# Designing a nanobody against SoxZ

The target is the sulfur oxidation protein SoxZ from Campylobacterota.

Target sequence: MAKMKIKAKEKGGVVKVKAMFTSLMADKEESIKKGIKPEYIKYIVAKVNDAVVFEVSTSGFMSENPLVKFKFNGKSGDEITFTTIDNNEKTETGSEKIK

Starting nanobody, numbered sequentially along the chain: DVQLVESGGGLVQAGGSLRLSCAASGFTVRSSQMYWGRQAPGKGREWVSGISRNNIGEAYASSVKGRFTISRDNAKNTLYLQMNNLKPEDTALYYCAKFVLDGGSPYDYWGQGTQVTVSS

Predicted complex (target, then binder):
Amino acid sequence: MAKMKIKAKEKGGVVKVKAMFTSLMADKEESIKKGIKPEYIKYIVAKVNDAVVFEVSTSGFMSENPLVKFKFNGKSGDEITFTTIDNNEKTETGSEKIK
Amino acid sequence: DVQLVESGGGLVQAGGSLRLSCAASGFTVRSSQMYWGRQAPGKGREWVSGISRNNIGEAYASSVKGRFTISRDNAKNTLYLQMNNLKPEDTALYYCAKFVLDGGSPYDYWGQGTQVTVSS
């Protein structure tokens, strides 16, 4: 399962977000040698109050544990929810309160 | 029609810096998800960095975290990649790409690339 480390902090009406996503596959080189398709995240979306505040695709490339940084106009106390889709179409979600 | 033209590559010594540019036409950079990828000799393509619509945020591969910064200038319809503290392993053909979401199966447009060579 992919792990998400989410930090979101508001100051003066602006929320700064950092999130790190860890792939479940440990070694791309070992996977290739064994003929196993490496797992990677291909799409990341973040929502607050059901509105998309950030999205990015890594489709078409191999991606190594992306670090996501962004800011948006928001308030502490709201919840930010991340959804990732990997190359096997598996989804993961994670949430954090904006501090 | 969508066209992406990269520039700014070159030969640089390790520890140095370069800024890559991607001039876009046929679409508005401001309202698009875009990213930089690279391909080193004898290796597969590698995603480097992405930027969301309207300059809301950016994402980076762990191998370039803290060294590279993606940005855009909406007035010039141009995407940038600032590359600092360059290492020989950063040597690659760098290309920019446009993300297009289509029914849950995203695909991209990309340019022909600009070569970055980092000498030790």
């Amino acid at each position: 399962m992919a792990k998400m480390k989410i930090k979101a902090k508001e100051k003066g009406g602006v929320v700064k977000v950092k999130a790190m996503f860890t792939s479940l596959m440990a070694d791309k080189e070992e996977s290739i040698k064994k003929g196993i398709k490496p797992e990677y995240i291909k799409y990341i979306v973040a929502k607050v109050n059901d509105a998309v505040v950030f999205e990015v695709s890594t489709s078409g490339f191999m991606s190594e544990n992306p670090l996501v940084k962004f800011k948006f106009n928001g308030k502490s106390g709201d919840e930010i929810t991340f959804t990732t889709i990997d190359n096997n179409e598996k989804t993961e979600t994670g949430s954090e309160k904006i501090k | 029609d969508v066209q992406l033209v990269e520039s700014g590559g070159g030969l640089v010594q390790a520890g140095g810096s370069l800024r890559l540019s991607c001039a876009a036409s046929g679409f508005t950079v401001r309202s698009s998800q875009m990213y930089w990828g690279r391909q080193a000799p004898g290796k597969g393509r590698e995603w480097v960095s992405g930027i969301s619509r309207n300059n809301i945020g950016e994402a980076y591969a762990s191998s370039v975290k803290g060294r590279f910064t993606i940005s855009r200038d909406n007035a010039k319809n141009t995407l940038y990649l600032q590359m600092n503290n360059l290492k020989p392993e950063d040597t690659a053909l760098y290309y920019c790409a446009k993300f297009v979401l289509d029914g849950g199966s995203p695909y991209d447009y990309w340019g022909q690339g600009t070569q970055v060579t980092v000498s030790s």

Every structure and change in binding described here is a computer prediction, not a laboratory observation.

## Mutant 1

What follows from changing the nanobody's glutamine 33 to lysine, isoleucine 56 to tyrosine and aspartate 108 to tyrosine?

The mutant ranks lower, so the starting design remains the baseline. The mutations fall in CDR1, CDR2 and CDR3, respectively. Neither design is placed reliably on SoxZ, so contacts cannot explain the result.

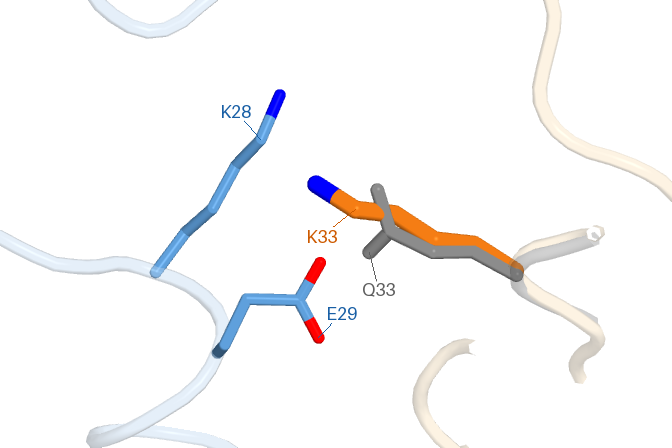
Glutamine 33 (gray, old) to lysine (orange, new) near target Lys28 and Glu29 (blue), with the old binder laid onto the new pose. These views use one predicted model apiece and draw its polar contacts as dashes; the text counts only contacts that most of the models share.

## Mutant 2

How do glycine 57 to proline and glutamate 58 to isoleucine fare in CDR2?

Predicted affinity is lower, and both are discarded. Proline restricts a flexible backbone and isoleucine removes a charge, but without a dependable pose the cause stays open.

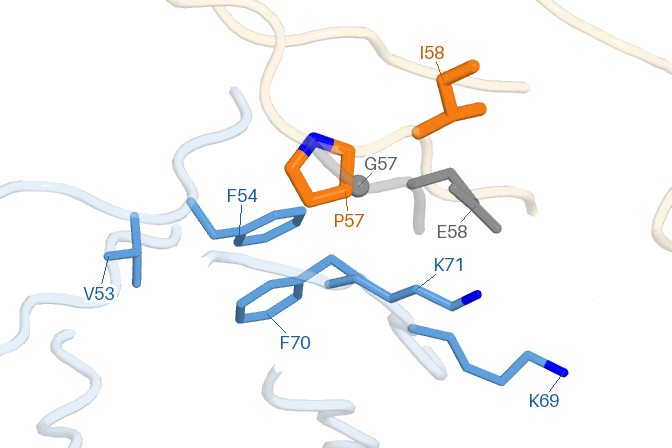
Glycine 57 to proline and glutamate 58 to isoleucine, near target Phe54, Lys69 and Phe70.

## Mutant 3

What about arginine 30 to serine and glutamine 33 to isoleucine in CDR1, with proline 106 to tyrosine in CDR3?

This mutant ranks higher and becomes the baseline. A credible pose now emerges: Ile33 rests against target Glu55, Val56 and Ser57, Tyr106 grazes target Lys42, Ile85 and Glu89, and Ser30 makes no lasting contact. A branched, nonpolar side chain at 33 may suit that target strand, although no mutation can be credited alone.

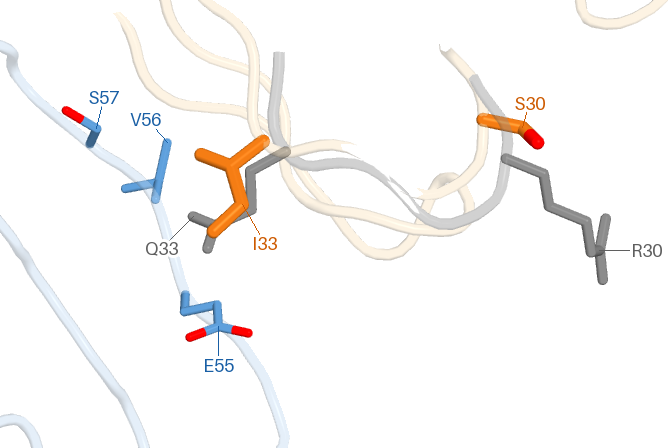
Glutamine 33 to isoleucine and arginine 30 to serine, with target Glu55, Val56 and Ser57.

## Mutant 4

How does CDR2 respond to isoleucine 56 to aspartate and glycine 57 to tyrosine?

By the model, the mutant is far less likely to bind, and its placement becomes uncertain. Ile56 lay against target Val53, Phe54 and Phe70, with a backbone hydrogen bond to Lys71, while Gly57 skimmed target Phe54, Lys69 and Phe70. A charge may be unwelcome on this nonpolar patch, and a ring may crowd it.

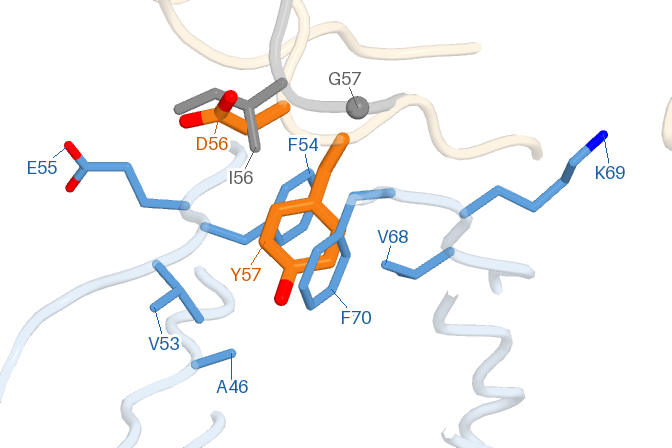
Isoleucine 56 to aspartate and glycine 57 to tyrosine, laid onto the baseline pose near target Val53, Phe54 and Phe70.

## Mutant 5

What does glycine 57 to alanine do by itself?

It is predicted to impair binding. Glycine's light contact with target Phe54, Lys69 and Phe70 gives way to an unresolved pose. Since one methyl group suffices, the position probably has little room or needs glycine's backbone freedom.

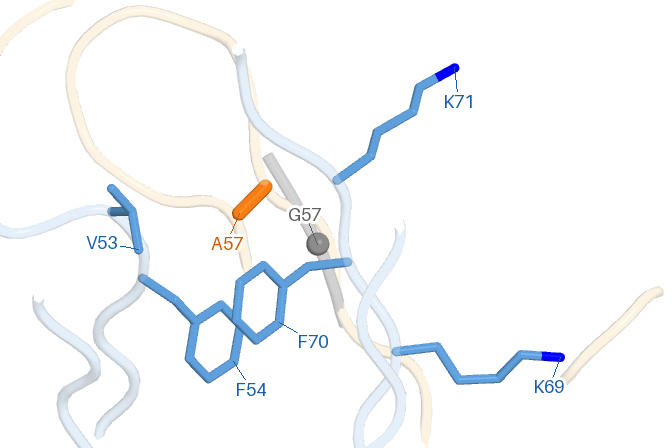
Glycine 57 to alanine beside target Phe54, Lys69 and Phe70.

## Mutant 6

Where do asparagine 55 to aspartate and isoleucine 56 to valine, both in CDR2, leave the design?

Predicted affinity is higher, and both are carried forward. The smaller valine gives up target Val53 but keeps Phe54, Phe70 and the backbone bond to Lys71. Nanobody residue 55 has no stable contact in either form, while framework Arg45 newly meets target Phe61. Which mutation helps is unclear.

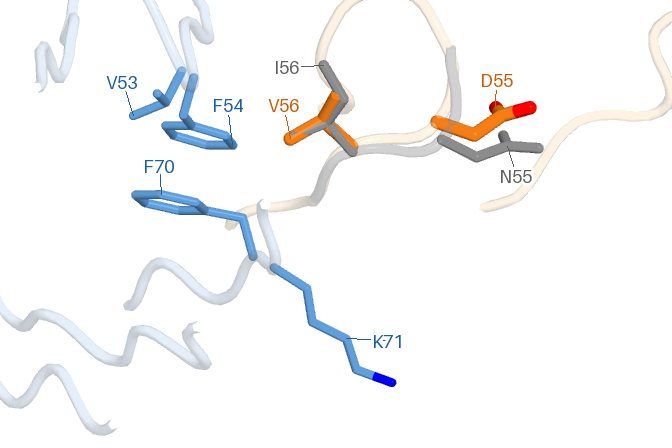
Asparagine 55 to aspartate and isoleucine 56 to valine, with target Val53, Phe54, Phe70 and Lys71.

## Mutant 7

What comes of combining glycine 50 to aspartate, phenylalanine 99 to leucine and tyrosine 106 to tryptophan?

The combination ranks far lower and cannot be placed reliably. Gly50 in CDR2 brushed target Val56 and Ser57. In CDR3, Phe99 leaned on target Tyr43 and Ser57, and Tyr106 on target Lys42 and Glu89. Burying a charge or reshaping either aromatic contact could be responsible.

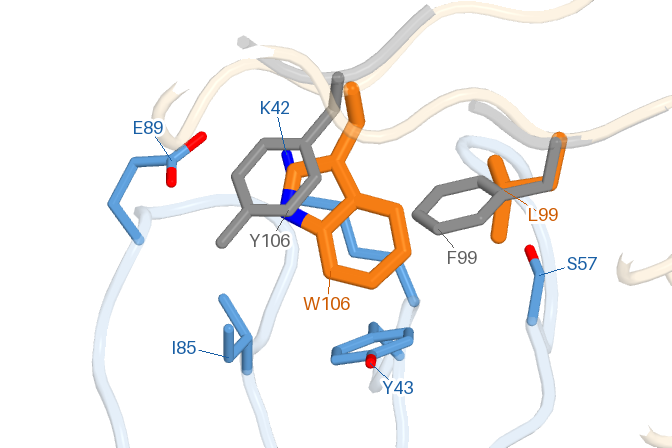
Phenylalanine 99 to leucine and tyrosine 106 to tryptophan, laid onto the baseline pose near target Lys42, Tyr43, Ser57 and Glu89.

## Mutant 8

How does the design take serine 52 to tryptophan with tyrosine 106 to isoleucine?

Predicted affinity is much lower, with no trustworthy pose. Ser52 in CDR2 sat against target Phe54, where tryptophan may be too large. Isoleucine also lacks the ring with which Tyr106 reached target Lys42 and Glu89.

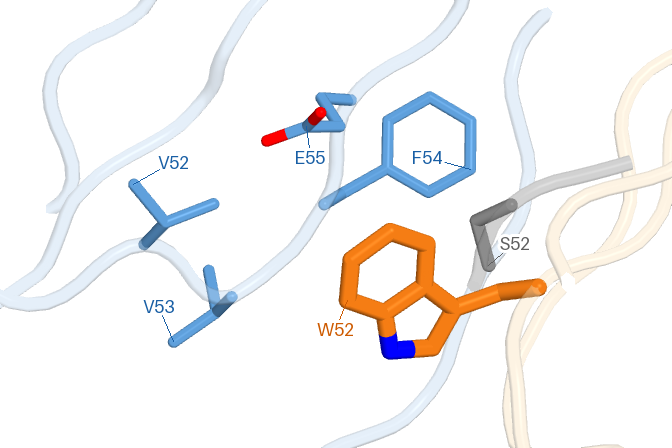
Serine 52 to tryptophan beside target Val53, Phe54 and Glu55.

## Mutant 9

What is the effect of glutamate 58 to tyrosine plus phenylalanine 99 to isoleucine?

The pair is predicted to impair binding severely, leaving the pose uncertain. Glu58 bonded to target Lys69 backbone to backbone, which tyrosine could in principle also do. Removing the Phe99 ring from target Tyr43 and Ser57 is a plausible cause, but the effects are not separated.

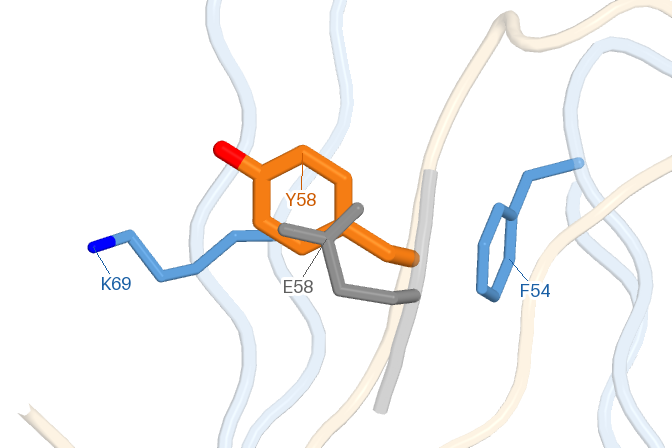
Glutamate 58 to tyrosine near target Phe54 and Lys69.

## Mutant 10

How do isoleucine 33 to leucine, valine 56 to glycine and glutamate 58 to lysine compare with the baseline?

They rank far lower, and the complex is no longer well defined. Leucine alters the shape that fitted target Glu55, Val56 and Ser57. Glycine removes the side chain that met target Phe54 and Phe70, and lysine puts a positive charge near target Lys69. Any of these might contribute.

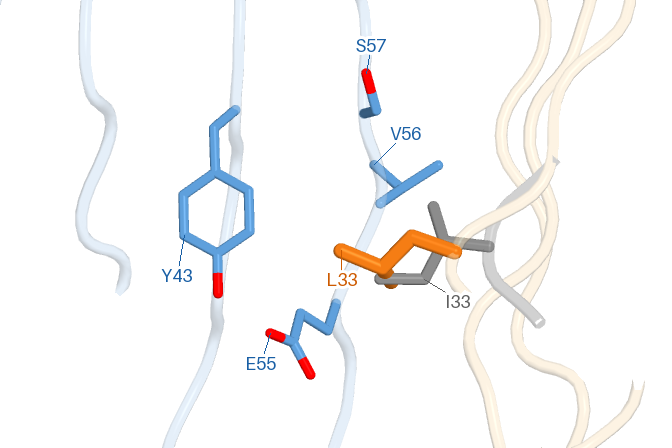
Isoleucine 33 to leucine, with target Tyr43, Glu55, Val56 and Ser57.

## Mutant 11

What happens with phenylalanine 99 to glutamine alone?

The model makes this mutant less likely to bind. Glutamine still touches target Ser57 and adds a hydrogen bond to it, but loses target Tyr43. Nanobody Tyr35 also parts from target Ser57. The new bond apparently does not repay the lost aromatic packing.

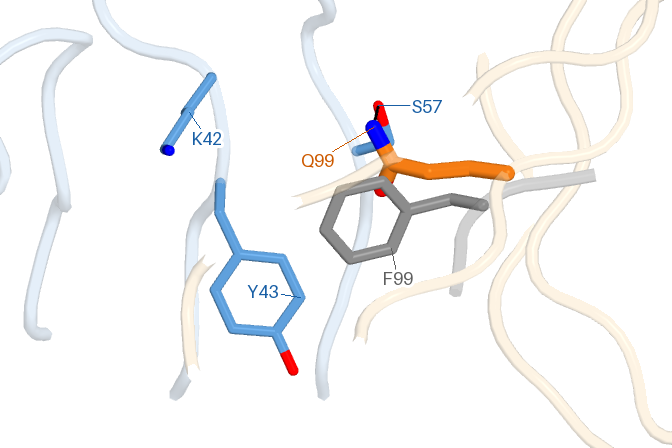
Phenylalanine 99 to glutamine near target Lys42, Tyr43 and Ser57.

## Mutant 12

And glycine 50 to lysine alone?

Predicted affinity falls sharply, and no reliable pose remains. Glycine already lay just within reach of target Val56 and Ser57, so a long, charged side chain probably has nowhere to go.

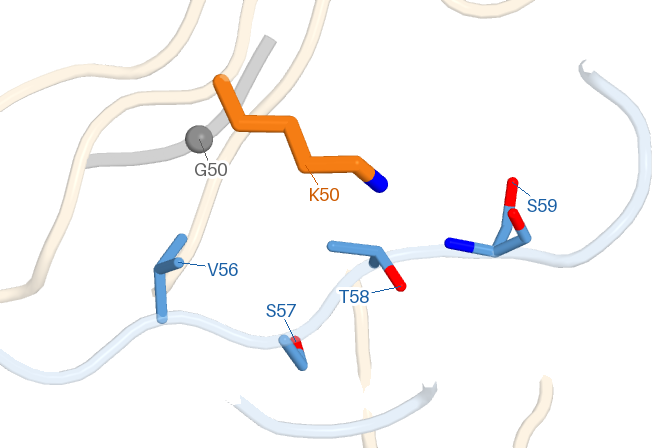
Glycine 50 to lysine beside target Val56, Ser57, Thr58 and Ser59.

## Mutant 13

What results from glycine 50 to leucine, serine 52 to tyrosine and phenylalanine 99 to asparagine?

The mutant ranks much lower, with its position on SoxZ unresolved. Bulk replaces small residues facing target Val56 and Ser57 (from position 50) and Phe54 (from 52), while the ring against target Tyr43 disappears. Crowding and lost packing would both fit the earlier results.

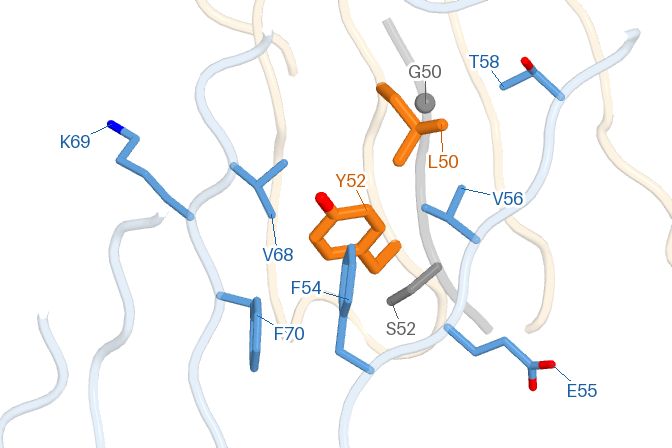
Glycine 50 to leucine and serine 52 to tyrosine, near target Phe54, Glu55 and Val56.

## Mutant 14

How do valine 29 to serine in CDR1 and serine 105 to arginine in CDR3 fare?

They are predicted to improve binding, and both join the baseline. Neither position touches SoxZ consistently before or after, so contacts do not explain the gain. An indirect effect on loop shape or charge is possible.

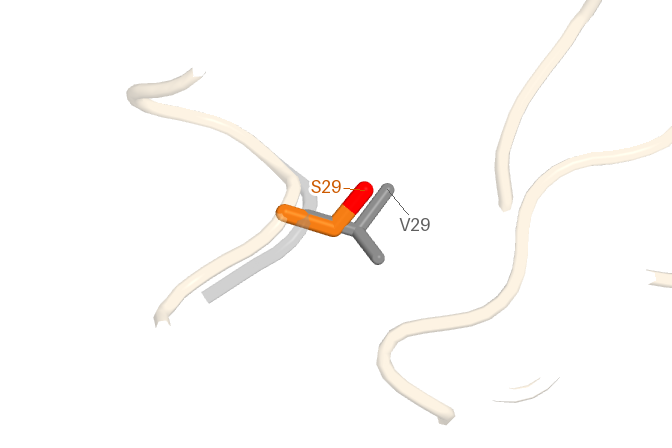
Valine 29 to serine, with no target residue near enough to draw.

## Mutant 15

What does tyrosine 35 to phenylalanine do in CDR1?

It ranks higher and is kept. Without its hydroxyl, the ring stays against target Ser57 and Ser59 but leaves Phe61. Nanobody Tyr106 gains target Tyr43, while target Ser59 loses its contact with nanobody Phe99 and its hydrogen bond with Asp108. The less polar ring may let its neighbours settle more favorably.

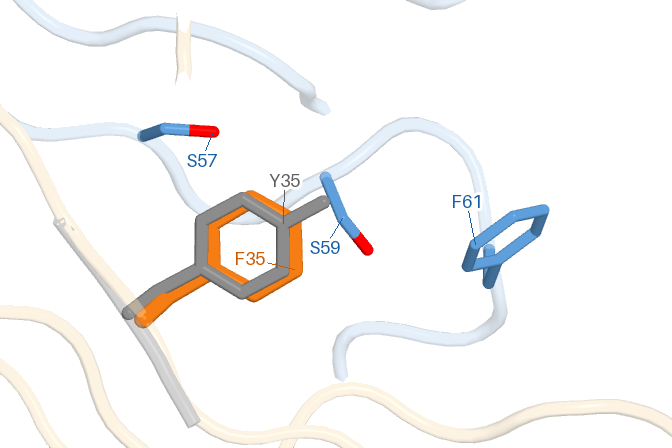
Tyrosine 35 to phenylalanine, with target Ser57, Ser59 and Phe61.

## Mutant 16

What follows from glycine 57 to isoleucine together with phenylalanine 99 to histidine?

Binding becomes far less likely, by the model, and the pose is uncertain. Isoleucine adds bulk beside target Phe54, Lys69 and Phe70, where even alanine was disfavored. Histidine offers target Tyr43 and Ser57 a smaller, more polar ring. Either could account for the drop.

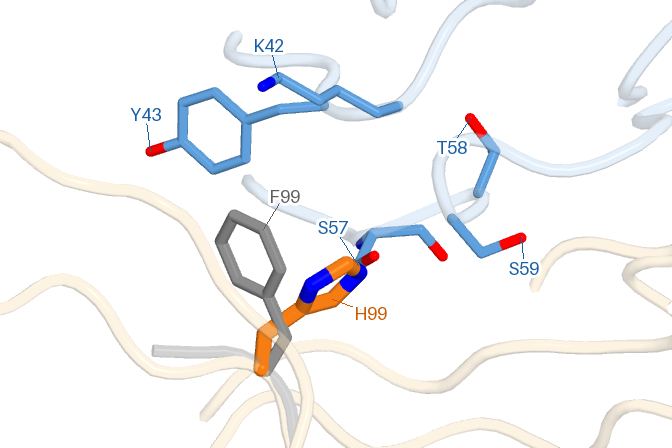
Phenylalanine 99 to histidine, laid onto the baseline pose near target Tyr43 and Ser57.

## Mutant 17

Where do alanine 59 to serine in CDR2 and leucine 101 to isoleucine in CDR3 rank?

They rank far lower. The new serine keeps target Val68 but loses Val56, while residue 101 still meets target Tyr43. Framework Trp47 loses target Ser63 and its backbone bond to Met62, and framework Ser62 loses its backbone bond to target Glu64. Nanobody Asp108 regains its bond to target Ser59. A hydroxyl between two valines may shift the neighbouring framework, though Ile101 could share the blame.

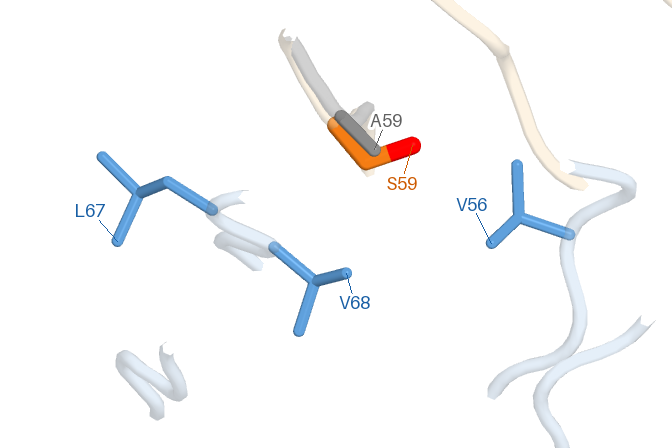
Alanine 59 to serine near target Val56, Leu67 and Val68.

## Mutant 18

How does glycine 57 to phenylalanine perform alone?

Predicted affinity is far lower, with no dependable placement. Target Phe54 and Phe70 might look like partners for another ring, but every replacement tried here is consistent with a need for glycine's small size or flexibility.

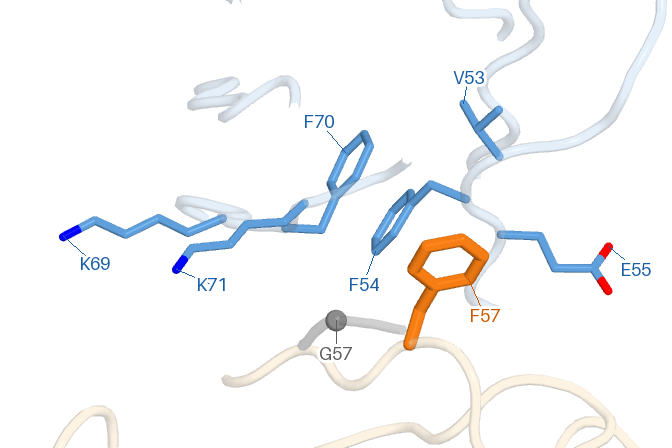
Glycine 57 to phenylalanine beside target Phe54, Lys69 and Phe70.

## Mutant 19

What comes of isoleucine 33 to lysine with phenylalanine 99 to asparagine?

The pair is predicted to impair binding greatly. Lys33 keeps target Glu55 and Val56 and trades Ser57 for Tyr43, without forming a salt bridge. Asn99 retains only target Ser57. Nanobody Leu101 loses target Tyr43, Ala59 loses target Val56, and Trp47 loses its backbone bond to target Met62, although Asp108 again bonds to target Ser59. Polar replacements at these packing positions seem to loosen the wider interface.

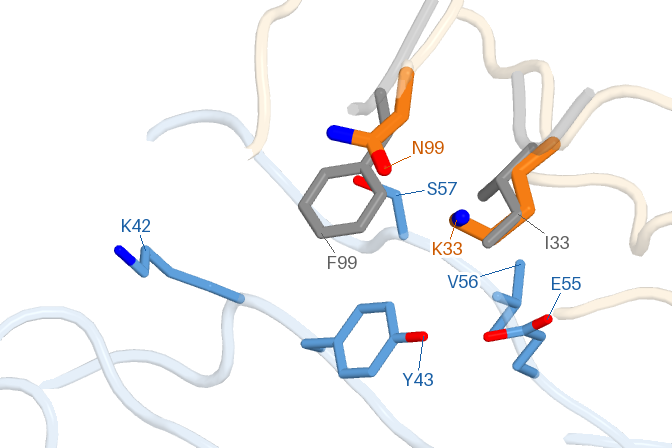
Isoleucine 33 to lysine and phenylalanine 99 to asparagine, with target Tyr43, Glu55, Val56 and Ser57.

## What SoxZ wants from a binder

The best design is mutant 15, which ranks far higher than the start and has a moderately confident predicted interface. It carries Ser29, Ser30, Ile33, Phe35, Asp55, Val56, Arg105 and Tyr106.

Final sequence: DVQLVESGGGLVQAGGSLRLSCAASGFTSSSSIMFWGRQAPGKGREWVSGISRNDVGEAYASSVKGRFTISRDNAKNTLYLQMNNLKPEDTALYYCAKFVLDGGRYYDYWGQGTQVTVSS

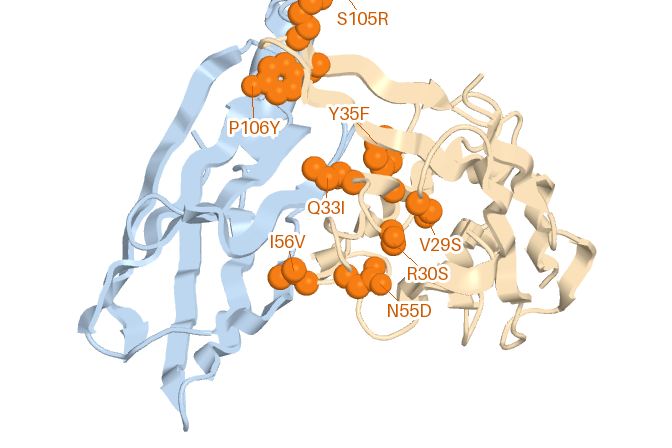
The final complex, with SoxZ pale blue, the nanobody pale orange and side chains that differ from the start as orange spheres.

The predictions favor nonpolar packing along target residues 55 to 59, supplied by nanobody Ile33, Phe35, Trp47 and Phe99. Target Tyr43 is covered by nanobody Phe99, Leu101 and Tyr106, and every mutant that replaces Phe99 ranks lower.

In CDR2 they favor compact residues: glycine at 50 and 57, serine at 52 against target Phe54, valine at 56 against target Phe70, and alanine at 59 against target Val56 and Val68. This probably permits the close approach needed for backbone hydrogen bonds from nanobody Glu58, Tyr60, Ser62 and Trp47 to target Lys69, Leu67, Glu64 and Met62, respectively. Nanobody Arg53 adds a salt bridge to target Glu55.

Single mutations argue against adding a side chain at nanobody position 57, lysine at 50 or glutamine at 99. Less directly, through combined mutations, the predictions also disfavor large rings at 52, lysine at 33, aspartate or glycine at 56, and serine at 59.